# Fitting a minibinder to an ArsR-family regulator

How do you cover a greasy patch of protein surface when charged groups sit right beside it? Burying nonpolar side chains is generally favorable, but stripping water from a charge is costly unless it gains a partner. That is the problem at this largely helical site on an ArsR-family DNA-binding transcriptional regulator from Actinomycetota.

Target sequence: MSQVDDVLAALADPMRRRVLDLVAAKGPVSASTLAGELPVSRQAIVKHLVVLEKAELVASVRAGRENNFSVRSGALDATATWMSSLASQWDQRLAAIKKLAES

Starting minibinder, 83 residues: SRFAREARRAMERILRRYGGSREMRRVMRALYEMTVIRKLLADLDDDDDDDDDDDDENARIVRALASLFEIPAFIFSFRARNA

Co-folded model of the target and the binder:
């Protein structure tokens, strides 16, 4: 699966989007700290963070017996660029269609 | 058509929620147009008549479109908030 596909799948879940926002606001941050902020179990938070890490949206660093998580921007930026490229291709197709209709 | 109006309303609702930047609005507009045109083309190729459950199918499609718009809206908004 492509990096873009992994990012889109990871962000399809509204709770994972909330988790990512909190990691951005509080990072580096542990699953225990995040569980205090969200209406889900620590175990669910760990599962969400694993999915986000596999999509390269967060990175972990061990801090004692816990991992702390911080946001990684590269995969997200690549996905946004991909979406902007699709919009540009669409604009070009519409412009070409309008030009043909004018001839 | 009713599908196009409902899809546009779903898109506009999400843009109000996230405070649409110029780039986000451009991406969302392109997604909307691609989706509406693909639906219209599918309806033309499929000679099947609309039946009584068409409103329910449109409602499911509109909810799916709202979810589809949520991801791009989140991505661009997140980048703006954390730039």
């Amino acid at each position: 699966m492509s990096q873009v596909d992994d990012v889109l799948a990871a962000l399809a879940d509204p709770m994972r989007r909330r988790v990512l926002d909190l990691v951005a606001a509080k990072g580096p941050v542990s699953a225990s700290t995040l569980a205090g902020e969200l209406p889900v179990s620590r175990q669910a938070i760990v599962k969400h963070l694993v999915v986000l890490e596999k999509a390269e949206l967060v990175a972990s660093v061990r801090a004692g017996r816990e991992n702390n998580f911080s946001v990684r921007s590269g995969a997200l930026d690549a996905t946004a660029t991909w979406m902007s490229s699709l919009a540009s291709q669409w604009d070009q197709r519409l412009a070409a269609i309008k030009k043909l209709a004018e001839s | 058509s009713r599908f196009a109006r409902e899809a546009r309303r779903a898109m506009e609702r999400i843009l109000r929620r996230y405070g649409g930047s110029r780039e986000m609005r451009r991406v969302m507009r392109a997604l909307y147009e691609m989706t509406v045109i693909r639906k219209l083309l599918a309806d033309l190729d499929d000679d099947d008549d609309d039946d009584d459950d068409d409103d329910d199918e449109n409602a499911r499609i509109v909810r799916a479109l709202a979810s589809l718009f949520e991801i791009p809206a989140f991505i661009f908004s997140f980048r703006a908030r954390n730039a």

The binder meets the target with its second and third helices. Each variant is built on and compared with the reference, meaning the best design so far. All structures and binding changes here are computed predictions, unconfirmed by measurement.

## Glu23Ile, Arg26His and Phe76Leu

Q: What happens when both contacting helices change through Glu23Ile, Arg26His and Phe76Leu?

A: The predicted effect is strongly negative. In the reference, binder Glu23 hydrogen-bonds to target Ser84, Arg26 forms a salt bridge with target Asp91, and Phe76 rests on target Ala80 and Met83. The variant cannot be placed reliably on the target, and no single substitution can be blamed.

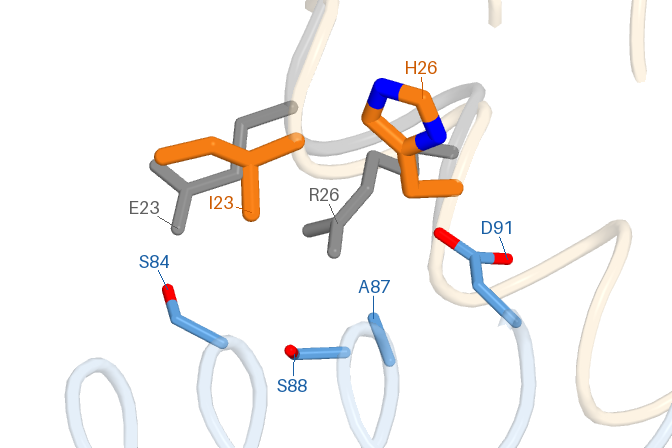
Arg26His and Glu23Ile, with old side chains in gray, new ones in orange, and target Ser84, Ala87, Ser88 and Asp91 in blue. In every panel, a dashed line is a polar contact in that particular model; the text follows the consensus of the predictions, so the two can differ.

## Phe74Ile

Q: How does Phe74Ile, on helix 3, fare?

A: It is predicted to bind far more weakly. The original ring lies across target Leu11, Arg17, Leu20 and Asp21. No convincing complex emerges with isoleucine, perhaps because a shorter, branched side chain cannot span that surface.

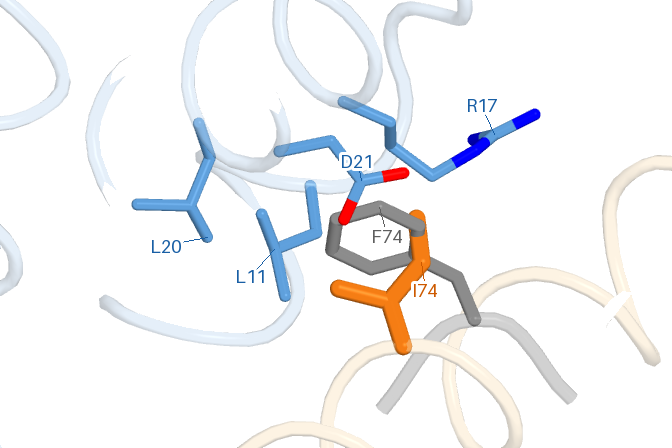
Phe74Ile beside target Leu11, Arg17, Leu20 and Asp21.

## Arg38Ala

Q: What does trimming a helix 2 side chain with Arg38Ala do?

A: The predicted effect is positive, and this becomes the reference. Neither side chain touches the target consistently, and binder Arg26 loses its contact with target Ala87. The contacts do not explain the gain.

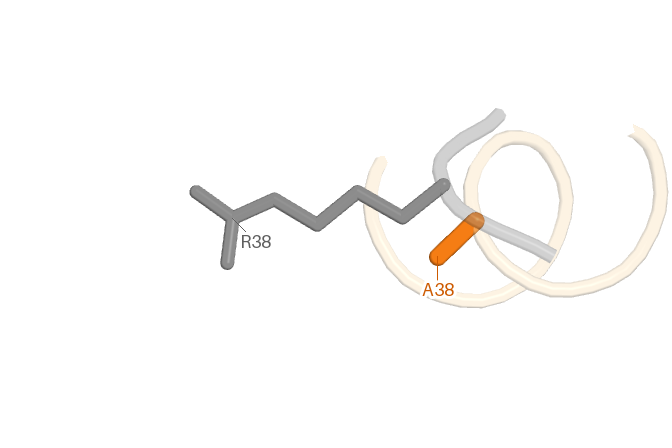
Arg38Ala, with no target residue close enough to show.

## Tyr18Trp

Q: Does the larger ring of Tyr18Trp matter on helix 1?

A: This variant is predicted to bind much more weakly. Tyrosine only grazes target Arg17, and tryptophan makes no lasting contact. Binder Glu70 also loses its salt bridge to that arginine, so the extra bulk may disturb the interface indirectly.

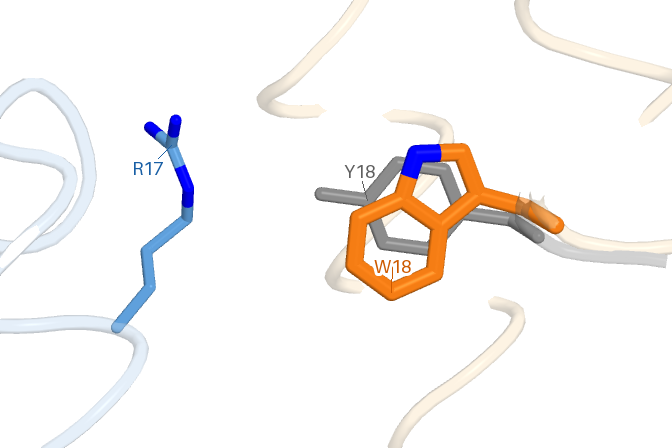
Tyr18Trp near target Arg17.

## Phe78Arg

Q: What if Phe78Arg trades a helix 3 ring for a positive charge?

A: The predicted effect is large and negative. Phenylalanine covers target Leu20, Asp21, Ala24, Val71 and Leu76, whereas arginine only forms a salt bridge with Asp21. Binder Arg79 also loses its packing against target Leu76 and its salt bridge to Asp77. A new charge pair seems poor compensation for uncovering a mostly nonpolar patch.

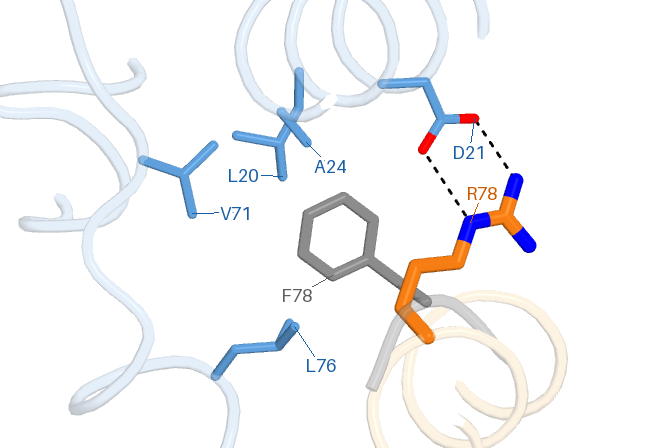
Phe78Arg with target Leu20, Asp21, Ala24, Val71 and Leu76.

## Arg26His

Q: How does Arg26His behave alone?

A: It is predicted to bind more tightly, and joins Arg38Ala in the reference. On helix 2, arginine hydrogen-bonds to target Ser88 and pairs with Asp91. Histidine instead nestles against target Ala87 and Ser88 and hydrogen-bonds to Asp91, though binder Glu23 loses its bond to target Ser84. A compact polar ring may suit this spot by combining packing with hydrogen bonding.

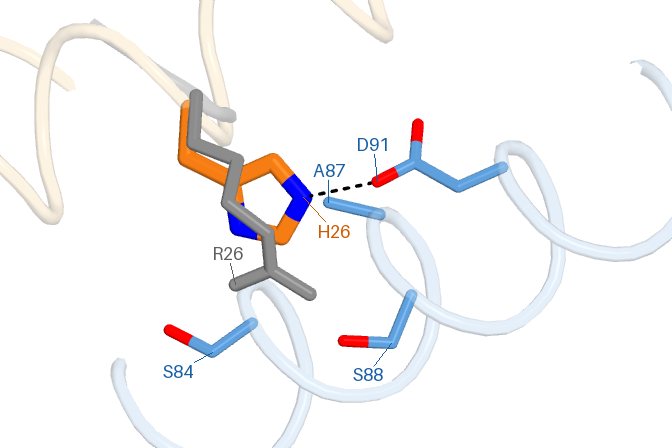
Arg26His among target Ser84, Ala87, Ser88 and Asp91.

## Ile37Phe, Ile71Thr and Phe74Trp

Q: What comes of combining Ile37Phe, Ile71Thr and Phe74Trp?

A: The predicted effect is roughly neutral, so the reference stays. Binder position 37 remains against target Trp90. Threonine keeps target Leu11 and hydrogen-bonds to its backbone but loses Ala12, while tryptophan keeps target Leu11, Arg17 and Leu20 but loses Asp21. Elsewhere, binder Met34 reaches target Leu86 and binder Ile75 leaves target Ala80. Gains and losses may cancel.

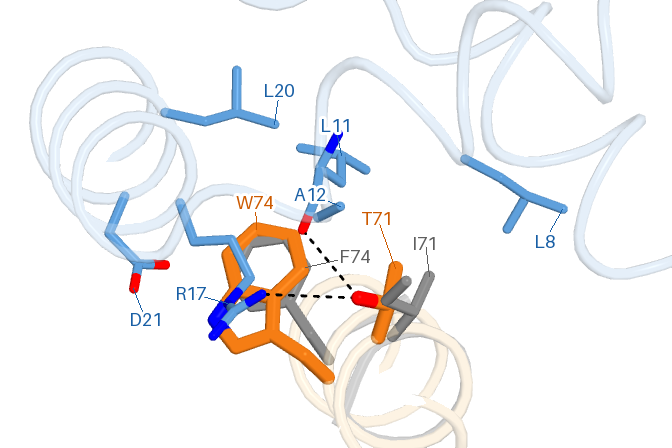
Phe74Trp and Ile71Thr with target Leu8, Leu11, Ala12, Arg17, Leu20 and Asp21.

## Ile71Thr

Q: How does Ile71Thr behave alone?

A: The predicted effect is strongly negative. This helix 3 isoleucine sits against target Leu11 and Ala12, and the variant yields no dependable bound structure. Smaller, polar threonine plausibly suits those side chains poorly, although the previous variant suggests that accompanying substitutions can compensate.

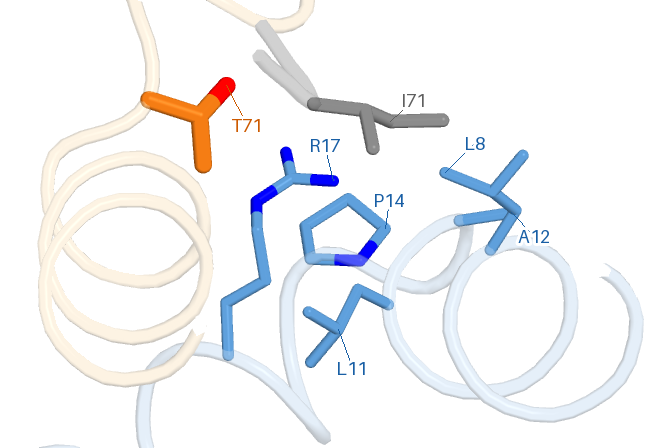
Ile71Thr, laid onto the earlier design's pose, near target Leu8, Leu11, Ala12, Pro14 and Arg17.

## Glu70Tyr

Q: What happens when Glu70Tyr replaces an acid on helix 3 with a ring?

A: The variant is predicted to bind more weakly. Glutamate forms a salt bridge with target Arg17, which tyrosine merely brushes. Losing the complementary charge is a likely cause.

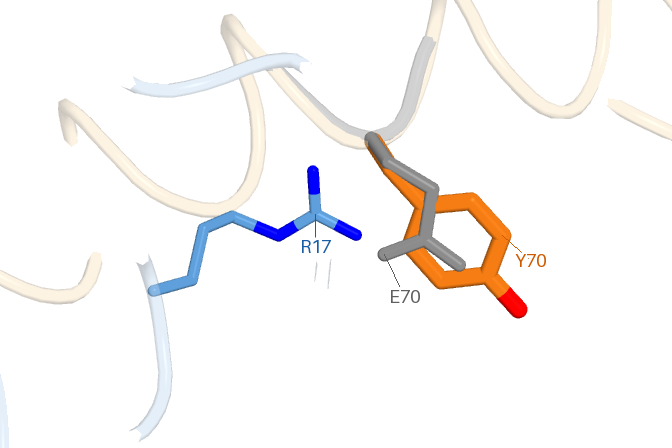
Glu70Tyr beside target Arg17.

## Glu33Met

Q: How does the interface respond to Glu33Met on helix 2?

A: The predicted effect is negative. Glutamate lies against target Trp90 and hydrogen-bonds to it, despite the like charge of target Asp91 nearby. Methionine touches target Leu94 instead, and binder Ile37 also loses Trp90. Holding that tryptophan appears to matter more than relieving the repulsion.

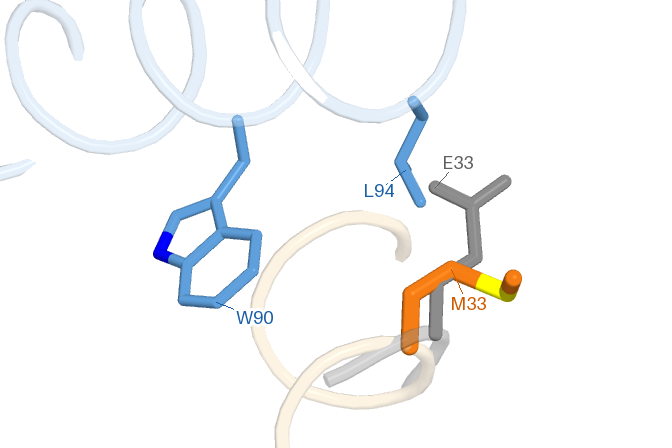
Glu33Met with target Trp90 and Leu94.

## Ile37Leu, Pro72Ala and Phe76Ile

Q: What do the nonpolar swaps Ile37Leu, Pro72Ala and Phe76Ile do together?

A: The variant is predicted to bind more tightly, and all three enter the reference. Binder Leu37 retains target Trp90, while Ala72 and Ile76 retain target Met83, with position 76 giving up target Ala80. Elsewhere, binder Met34 gains target Leu86, Ile71 gains target Leu8, and Glu23 recovers its hydrogen bond to target Ser84. Replacing proline, which interrupts helical hydrogen bonding, may help helix 3 settle, but no variant separates the contributions.

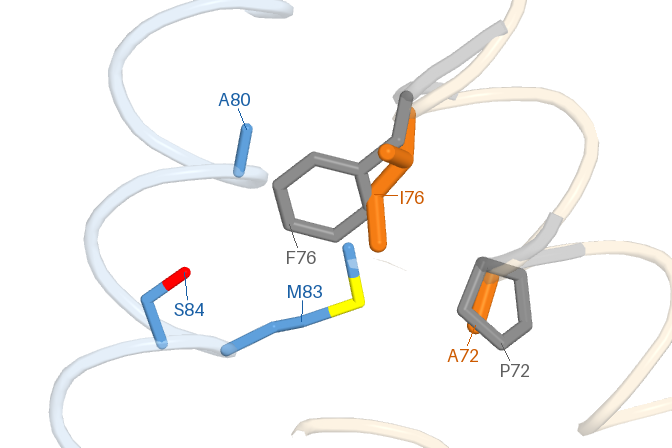
Phe76Ile and Pro72Ala near target Ala80, Met83 and Ser84.

## Ile71Leu, Ile75Leu and Phe78Val

Q: What do the nonpolar swaps Ile71Leu, Ile75Leu and Phe78Val do on helix 3?

A: Their predicted effect is strongly negative. Binder position 71 loses target Ala12, and position 75 exchanges target Leu76 and Ala80 for Thr79. Valine keeps only target Leu76 from the broad patch that phenylalanine covers. Binder Met34 and Ile76 also lose packing, though Arg79 gains a hydrogen bond to target Thr81. Shape and reach seem to matter beyond greasiness alone, but the blame cannot be apportioned.

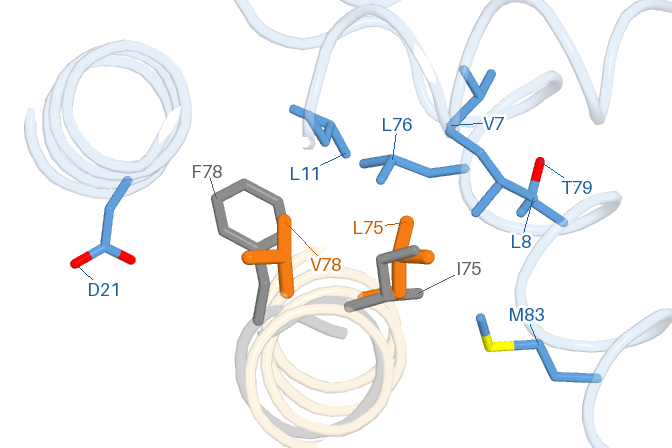
Ile75Leu and Phe78Val with target residues including Leu11, Leu76, Thr79 and Met83.

## Phe74Arg, Arg79Asn and Arg81His

Q: What if Phe74Arg, Arg79Asn and Arg81His redistribute charge along helix 3?

A: This variant is predicted to bind far more weakly. In the reference, binder Arg79 and Arg81 form salt bridges with target Asp77 and Asp21, respectively. The substitutions remove both arginines and put a positive charge where Phe74 meets target Leu11, Leu20 and the similarly charged Arg17. Any of this could hurt, and there is no trustworthy model of the complex to consult.

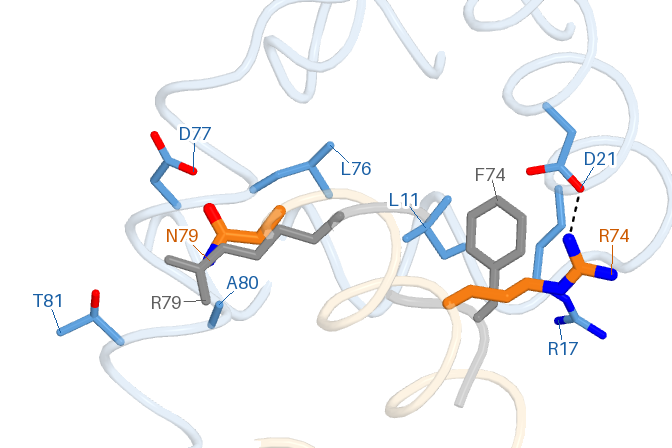
Phe74Arg and Arg79Asn with target residues including Leu11, Arg17, Asp21 and Asp77.

## Asp43Asn

Q: Does removing a helix 2 charge with Asp43Asn matter?

A: Predicted binding is essentially unchanged, and the substitution is not kept. That fits a position where neither acid nor amide has a persistent partner on the target.

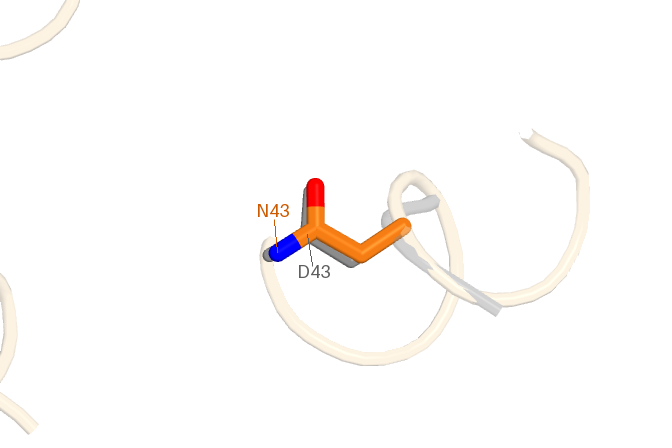
Asp43Asn, with no target residue near enough to draw.

## Glu33Ile, Phe74Asp and Phe78Ile

Q: How do Glu33Ile, Phe74Asp and Phe78Ile fare as a set?

A: The predicted effect is large and negative. The variant removes the glutamate that hydrogen-bonds to target Trp90 and both rings covering target Leu20, and its placement is uncertain. An aspartate near target Asp21 might add repulsion, but the individual effects are unresolved.

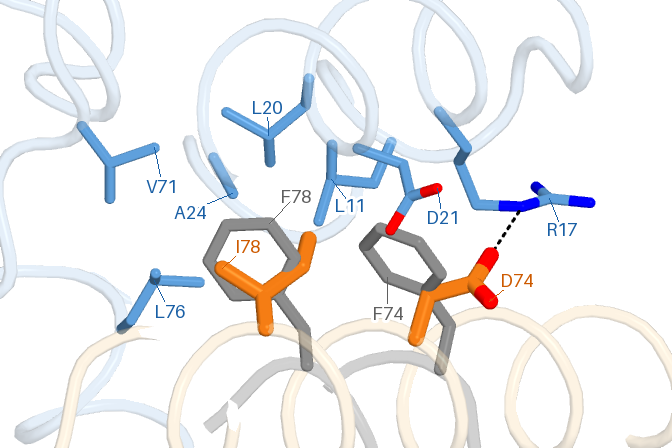
Phe78Ile and Phe74Asp with target Leu11, Arg17, Leu20, Asp21, Ala24, Val71 and Leu76.

## Asp47Gly

Q: What does Asp47Gly do in a binder loop?

A: The predicted effect is about neutral, leaving the reference in place. Neither residue steadily engages the target. Binder Arg79 loses its salt bridge to target Asp77, suggesting that this pairing is dispensable here.

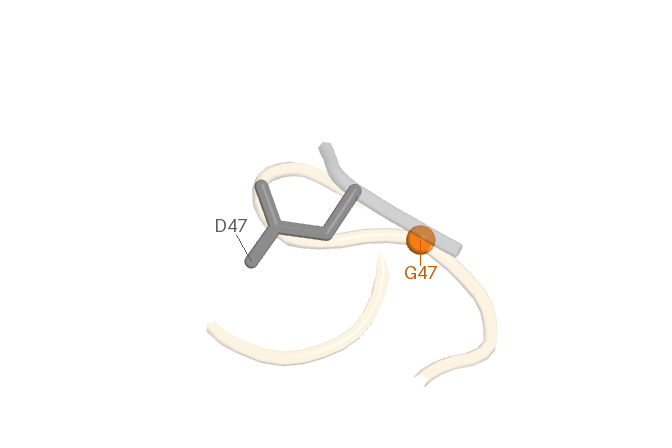
Asp47Gly, with no target residue close enough to appear.

## The resulting design

The best design carries Arg26His, Ile37Leu, Arg38Ala, Pro72Ala and Phe76Ile. It is predicted to bind far more tightly than the starting minibinder, and its interface is modelled with confidence.

Final sequence: SRFAREARRAMERILRRYGGSREMRHVMRALYEMTVLAKLLADLDDDDDDDDDDDDENARIVRALASLFEIAAFIISFRARNA

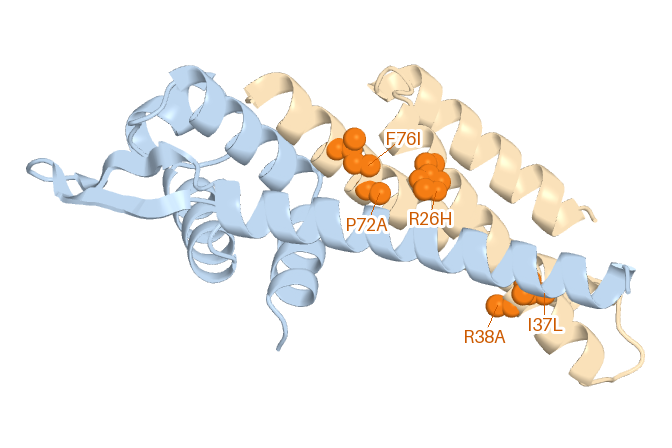
The whole final complex, with the target in pale blue, the binder in pale orange and side chains that differ from the start as orange spheres.

## What this target wants from a binder

On helix 3, the predictions favor a well-fitted nonpolar face. Binder Phe74 and Phe78 spread aromatic rings over the patch around target Leu20, and binder Ile71 and Ile75 cover target Leu11. Binder Ala72 and Ile76 meet target Met83 and are favored as a set with binder Leu37. Complementary charges flank this face, with binder Glu70 near target Arg17 and binder Arg81 paired with target Asp21, although the former is a packing contact rather than a salt bridge in the final model.

On helix 2, they favor mixed chemistry. Binder His26 packs against the target while hydrogen-bonding to its Asp91. Binder Ala30, Met34 and Leu37 gather around target Trp90, and binder Glu33 gives that ring a hydrogen-bond partner.

The predictions argue against smaller or charged side chains at binder positions 74 and 78, threonine alone at 71, tryptophan at 18, and exchanging the glutamates at 33 and 70 for greasier residues. Above all, they favor keeping the target's nonpolar surface covered over trading that coverage for a salt bridge.